Binder variants against a C-type lysozyme inhibitor domain-containing protein

The target is a C-type lysozyme inhibitor domain-containing protein from Alphaproteobacteria.

Target sequence: MAPLALSACASTQTVLSRPATEVYRTDLSVNKVAFCLANKNNVAVLDQDDGAKIVLLKNGYRAVSKAFTIYPDGRGSRVEVRDGFKTLGGIWKQCVLPARGA

Starting minibinder: SNIIVLAVQIDDDYIIIQVEYIENGKKKYAIIAIPKKSVGSDGSFILNPKDVGMHIFGEDDEDYNDNPEVPPPKSKKEIELAKLALRAYLQ

Here is the predicted structure of the unmutated complex.
């Protein structure tokens, strides 16, 4: 077991253990939502065994600003958003709203 | 004046604290990254500004991104804010 994995789990587990602050449903597939979130924020996507994907927005100190868990939901997706820190808005909404973000 | 701790995350190297405070009648938020090495087991600390990260935004700011950079404090006022935040967390 690597110390790096434990470090990432501590911050990630803290944020992911919180109740979702917002939940979105979209017609976009899991892959399209995950790619949009990761691309707009230049971060990686984590694959889960159940077909879900997790996108973590981390700052330069590896703290999680927001965590997105993206579940298949029919032909589209259900997106659970968890806040690591309070924010006033977000460009991430462009990835989960069908019309255009906020 | 009053500083409210909103969130804390701790990893191997850093304590990252978000606080809320009032400045000029407006609500402000700061995300502050403090090296764990700067904090003694008794709660004492010495903060070197070059080792501290700080990102400040307010309710009047537009949303710029969801993963803000956390550059070093730029002023003595900002390093003092970091000290106040750490004290508020450790109490």

All structures and binding outcomes here are computed predictions, unconfirmed by measurement.

Design 1. Q: Taking the starting minibinder as the baseline, do we lose predicted affinity by changing glutamine 9 to tyrosine and glutamine 18 to tyrosine? A: Yes, it falls sharply, so the baseline stays. Both glutamines rest against target Phe85 and hydrogen-bond to the target backbone, Gln9 at Val64 and Gln18 at Lys86. The variant cannot be placed reliably on the target, perhaps because bulky rings cannot reproduce those amide bonds to the backbone.

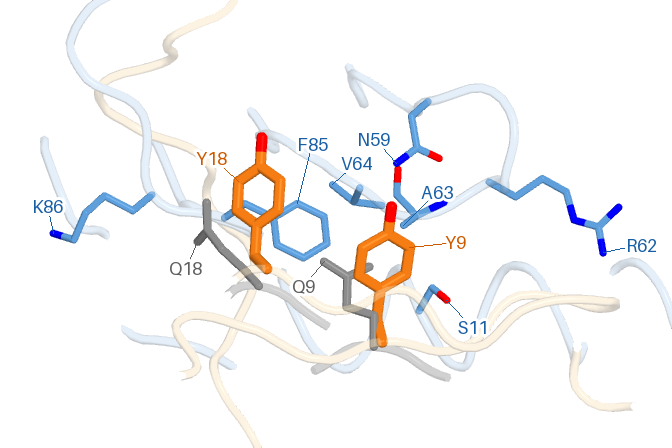
Glutamines 9 and 18 to tyrosine, with old side chains gray, new ones orange, and target residues including Val64, Phe85 and Lys86 blue. The close-ups each come from a single predicted structure, whose polar contacts are dashed; a bond that most other predictions lack is treated as absent in the text.

Design 2. Q: With asparagine 67 to serine and valine 70 to leucine, would you expect a stronger or weaker binder? A: Much weaker, and neither change is kept. Binder Asn67 touches target Leu57 and hydrogen-bonds to the backbone of target Lys58 and Asn59, while binder Val70 meets target Asn59 and Tyr61. No dependable complex emerges; serine may be too short, or leucine too large.

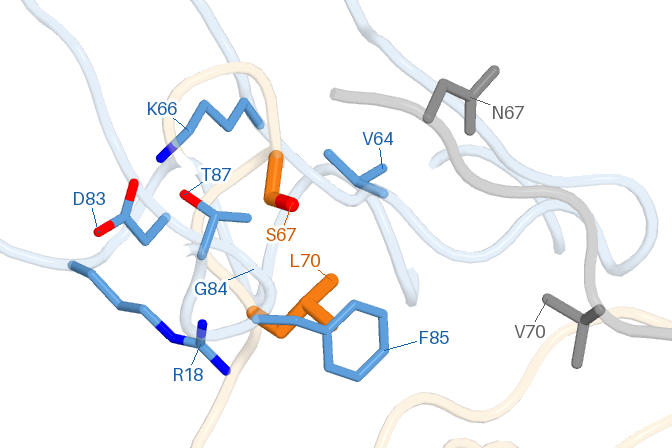
Asparagine 67 to serine and valine 70 to leucine, shown with target Val64, Lys66 and Phe85.

Design 3. Q: Is the variant with aspartate 12 to alanine and glutamate 59 to lysine predicted to improve on the baseline? A: No, it is a large step backward and is dropped. Binder Asp12 only grazes target Ser7, as binder Glu59 does target Leu88. The variant's placement is uncertain, and such faint contacts do not explain the loss.

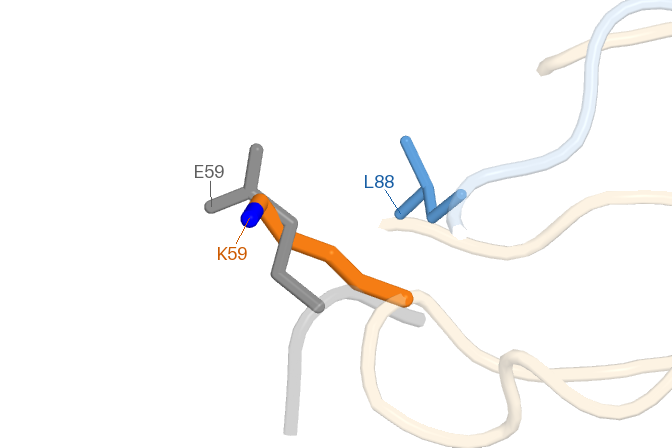
Glutamate 59 to lysine, shown with target Leu88.

Design 4. Q: Does the variant with aspartate 12 to glutamine and tyrosine 29 to aspartate retain less predicted affinity than the baseline? A: Yes, far less, so the baseline stands. Binder Asp12 hardly meets the target, but binder Tyr29 lies against target Lys86 and Leu88. The variant has no clear docking position, possibly because a small, charged aspartate covers those carbon-rich side chains poorly.

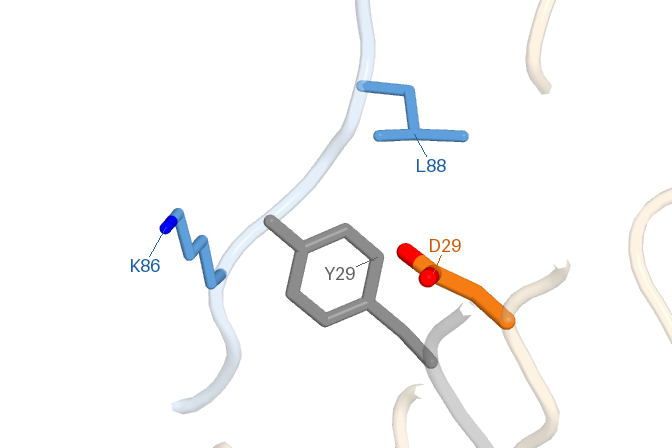
Tyrosine 29 to aspartate, shown with target Lys86 and Leu88.

Design 5. Q: True or false: the variant with glycine 58 to isoleucine and glutamate 59 to tyrosine is predicted to outperform the baseline. A: False, it underperforms badly and is set aside. Both original residues, where the binder's fourth strand becomes a loop, just brush target Leu88. No reliable complex is modelled. Added bulk might distort the turn, but the contacts leave the cause open.

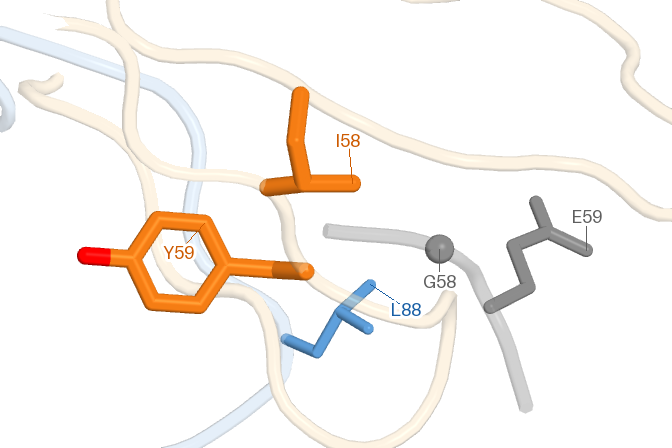
Glycine 58 to isoleucine and glutamate 59 to tyrosine, shown with target Leu88.

Design 6. Q: If we change glutamine 9 to tyrosine and aspartate 66 to phenylalanine, do we lose predicted affinity? A: Yes, a great deal, and both changes are discarded. Binder Asp66 nestles against target Leu57, Gly90 and Trp92 and hydrogen-bonds to the backbone of target Ile91 and Trp92. A phenyl ring cannot make those bonds, and binder Gln9's bond to target Val64 is also at risk. Either change could explain why the variant finds no convincing fit.

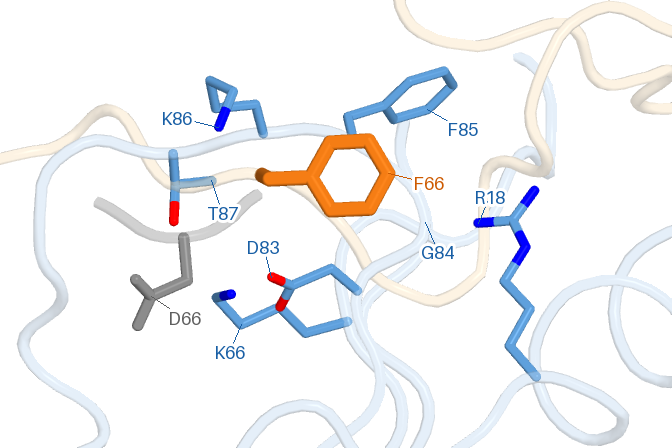
Aspartate 66 to phenylalanine, shown with target Lys66, Phe85 and Thr87.

Design 7. Q: With leucine 6 to valine and tyrosine 29 to glycine, is the predicted binding stronger or weaker? A: Far weaker, leaving the baseline in place. Binder Leu6 and Tyr29 both lean on target Lys86, and Tyr29 also covers target Leu88. The variant's docking is unresolved. Glycine removes the ring and may loosen the binder's third strand, though valine could contribute too.

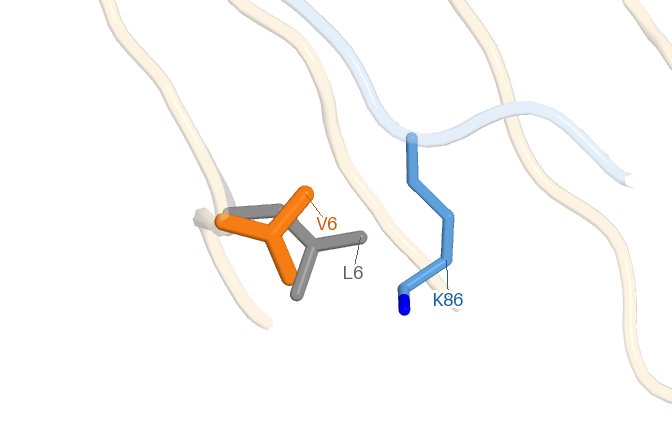
Leucine 6 to valine, shown with target Lys86.

Design 8. Q: Could you tell me whether aspartate 63 to tyrosine with asparagine 67 to leucine is a predicted improvement? A: No, it is a major setback and is not kept. Binder Asp63 has no lasting target contact, whereas binder Asn67 bonds to the backbone of target Lys58 and Asn59. Leucine's side chain cannot hydrogen-bond, a plausible reason why this variant cannot be positioned with confidence.

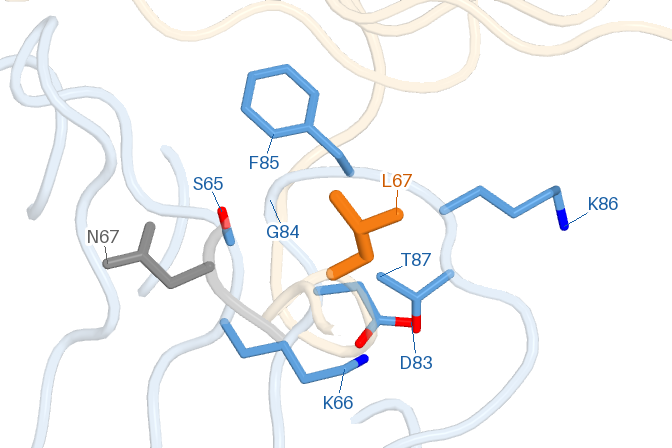
Asparagine 67 to leucine, shown with target Ser65, Lys66 and Phe85.

Design 9. Q: Do aspartate 63 to histidine and valine 70 to glutamate leave less predicted affinity than the baseline has? A: Yes, much less, so the baseline holds. Of the two original binder residues, only Val70 steadily touches the target, at Asn59 and Tyr61. The new complex is too uncertain to read, but a charged side chain may sit poorly against that ring.

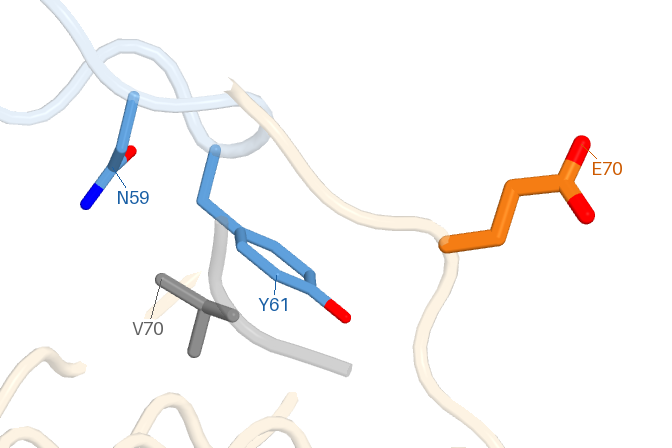
Valine 70 to glutamate, shown with target Asn59 and Tyr61.

Design 10. Q: True or false: the variant with aspartate 11 to threonine and isoleucine 16 to valine is predicted to outperform the baseline. A: True, and it becomes the new baseline. Binder Asp11's salt bridge to target Arg62 gives way to Thr11, which hydrogen-bonds to the backbone of target Tyr61 and touches target Ala63. Binder Asp13 also loses its bridge to Arg62, while binder Val16 keeps isoleucine's contacts with target Ala63 and Phe85. A snug backbone bond may be worth more than those charge pairs, though neither change is tested alone.

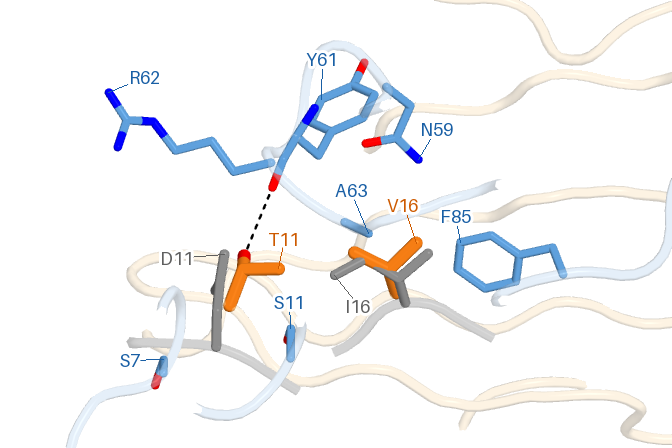
Aspartate 11 to threonine and isoleucine 16 to valine, shown with target Tyr61, Arg62, Ala63 and Phe85.

Design 11. Q: If we change leucine 6 to tyrosine and glutamine 9 to isoleucine, do we lose predicted affinity? A: Yes, it drops steeply, and design 10 remains the baseline. Binder Leu6 meets target Lys86, while binder Gln9 fits against target Ala63, Val64 and Phe85 and bonds to the Val64 backbone. The variant has no trustworthy placement. Isoleucine lacks the amide, as tyrosine does at position 9 earlier, which suggests that group matters.

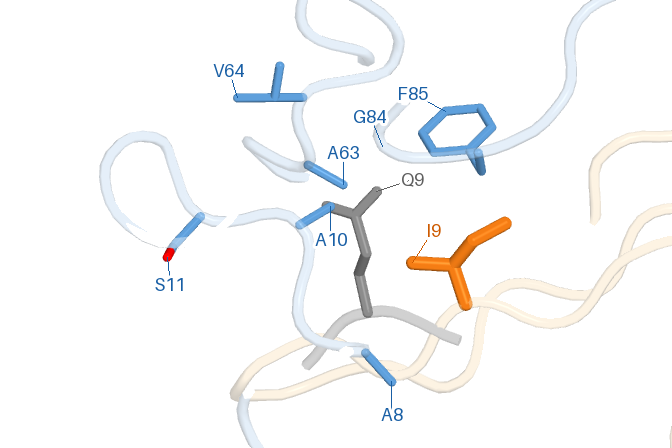
Glutamine 9 to isoleucine, shown with target Ala63, Val64 and Phe85.

Design 12. Q: With leucine 6 to alanine and isoleucine 31 to serine, would you expect a stronger or weaker binder? A: Weaker, so neither change carries forward. Binder Leu6 touches target Lys86 and binder Ile31 touches target Phe85, but neither replacement holds a steady contact. The shorter side chains probably give up useful nonpolar packing.

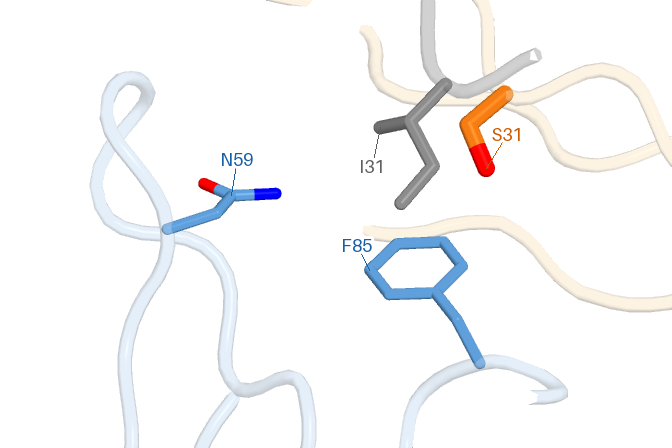
Isoleucine 31 to serine, shown with target Asn59 and Phe85.

Design 13. Q: Is glutamine 18 to serine with asparagine 65 to aspartate predicted to be an improvement? A: No, it is a step backward and is dropped. Binder Ser18 still touches target Phe85 but loses glutamine's packing and backbone bond with target Lys86, the likeliest cost. Binder position 65 has no stable contact either way. Elsewhere, binder Phe57 gains contact with target Thr87, and binder Ala7 parts from target Phe85.

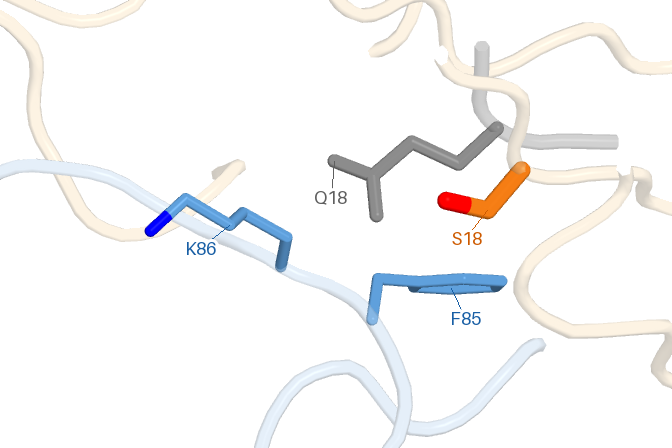
Glutamine 18 to serine, shown with target Phe85 and Lys86.

Design 14. Q: Does the variant with phenylalanine 57 to leucine and tyrosine 64 to glutamate retain less predicted affinity than the baseline? A: No, it holds far more and becomes the baseline. Binder Leu57 keeps phenylalanine's contact with target Leu88, and binder Glu64 skims target Gly90 and Ile91, whereas tyrosine has no steady contact. Nearby, binder Asp63 gains a backbone-to-backbone hydrogen bond with target Gly90, and binder Asp66 adds a hydrogen bond to target Asn41 and packing against target Ile91. Together, the changes seem to seat this binder loop more closely.

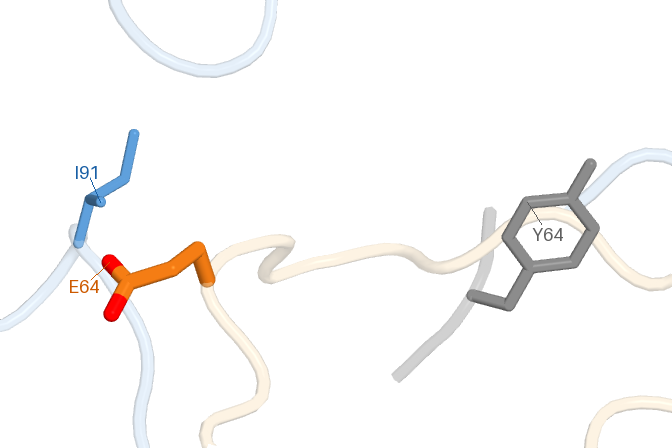
Tyrosine 64 to glutamate, shown with target Ile91.

Design 15. Q: True or false: the variant with valine 16 to serine and lysine 36 to serine is predicted to outperform the baseline. A: False, it falls far short and is discarded. Binder Val16 sits against target Ala63 and Phe85, while binder Lys36 makes no consistent contact. No clear binding arrangement appears, perhaps because small, polar serine suits that hydrophobic patch less than valine or isoleucine does.

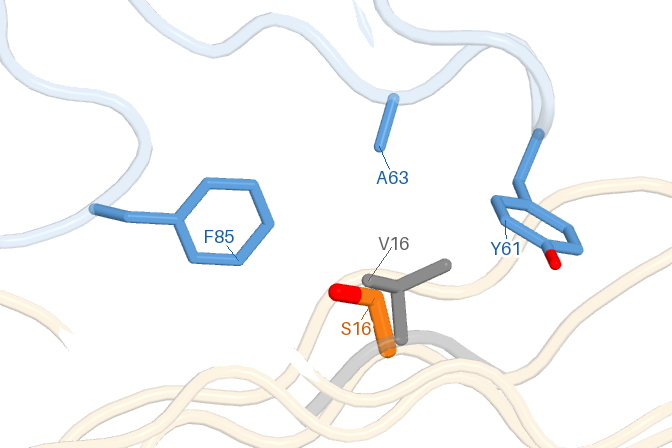
Valine 16 to serine, shown with target Tyr61, Ala63 and Phe85.

Design 16. Q: If we change lysine 36 to glutamate and aspartate 66 to serine, do we lose predicted affinity? A: Yes, heavily, so the baseline is unchanged. Binder Ser66 keeps none of aspartate's contacts with target Asn41, Leu57 and Gly90 through Trp92, and binder position 36 still makes no steady contact. The binder shifts: its Asp63 loses the bond to target Gly90, and its Asn67 lets go of target Leu57 and Lys58, although its Asp12 gains a salt bridge with target Arg62. This suggests that Asp66 anchors the loop.

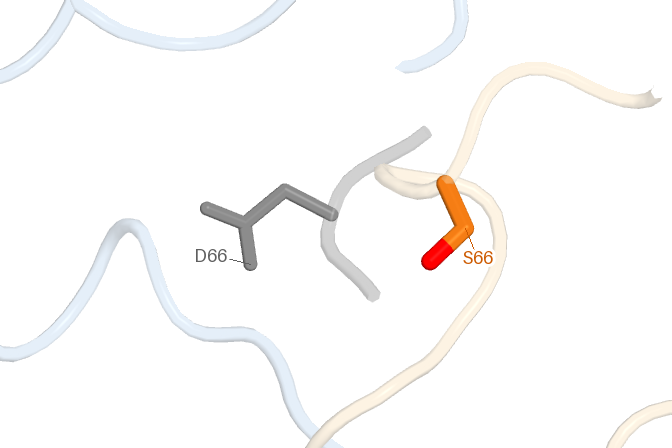
Aspartate 66 to serine, with no target residue close enough to be drawn.

The best design overall is design 14, predicted to bind far better than the start. It carries aspartate 11 to threonine, isoleucine 16 to valine, phenylalanine 57 to leucine and tyrosine 64 to glutamate.

Final sequence: SNIIVLAVQITDDYIVIQVEYIENGKKKYAIIAIPKKSVGSDGSFILNPKDVGMHILGEDDEDENDNPEVPPPKSKKEIELAKLALRAYLQ

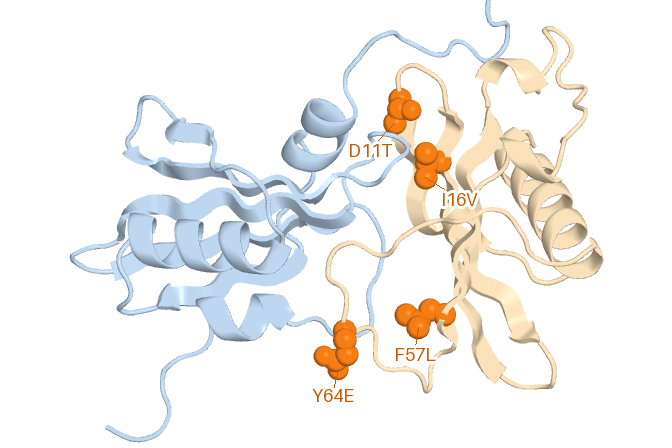
The whole final complex, with the target pale blue, the binder pale orange and side chains that differ from the start as orange spheres.

What does this target want from a binder? The predictions favor polar side chains that reach its backbone: binder Gln9 to target Val64, Thr11 to target Tyr61, Gln18 to target Lys86 and Asn67 to target Lys58. Binder Asp66 does the same at target Ile91 and Trp92, the start of a helix, where exposed amide groups generally suit a carboxylate.

Around these bonds, the predictions favor nonpolar packing: binder Ala7, Val16 and Ile31 on target Phe85, binder Leu6 and Tyr29 on target Lys86, binder Tyr29 and Leu57 on target Leu88, and binder Tyr14, Ala33 and Val70 on target Tyr61. Binder Glu64 is favored together with binder Leu57, despite little direct contact.

The predictions disfavor replacing the backbone-bonding side chains with hydrophobic ones or short serines, and making the packing positions tiny or charged. Salt bridges to target Arg62 appear dispensable. Because every design pairs two changes, each single-position preference remains an inference.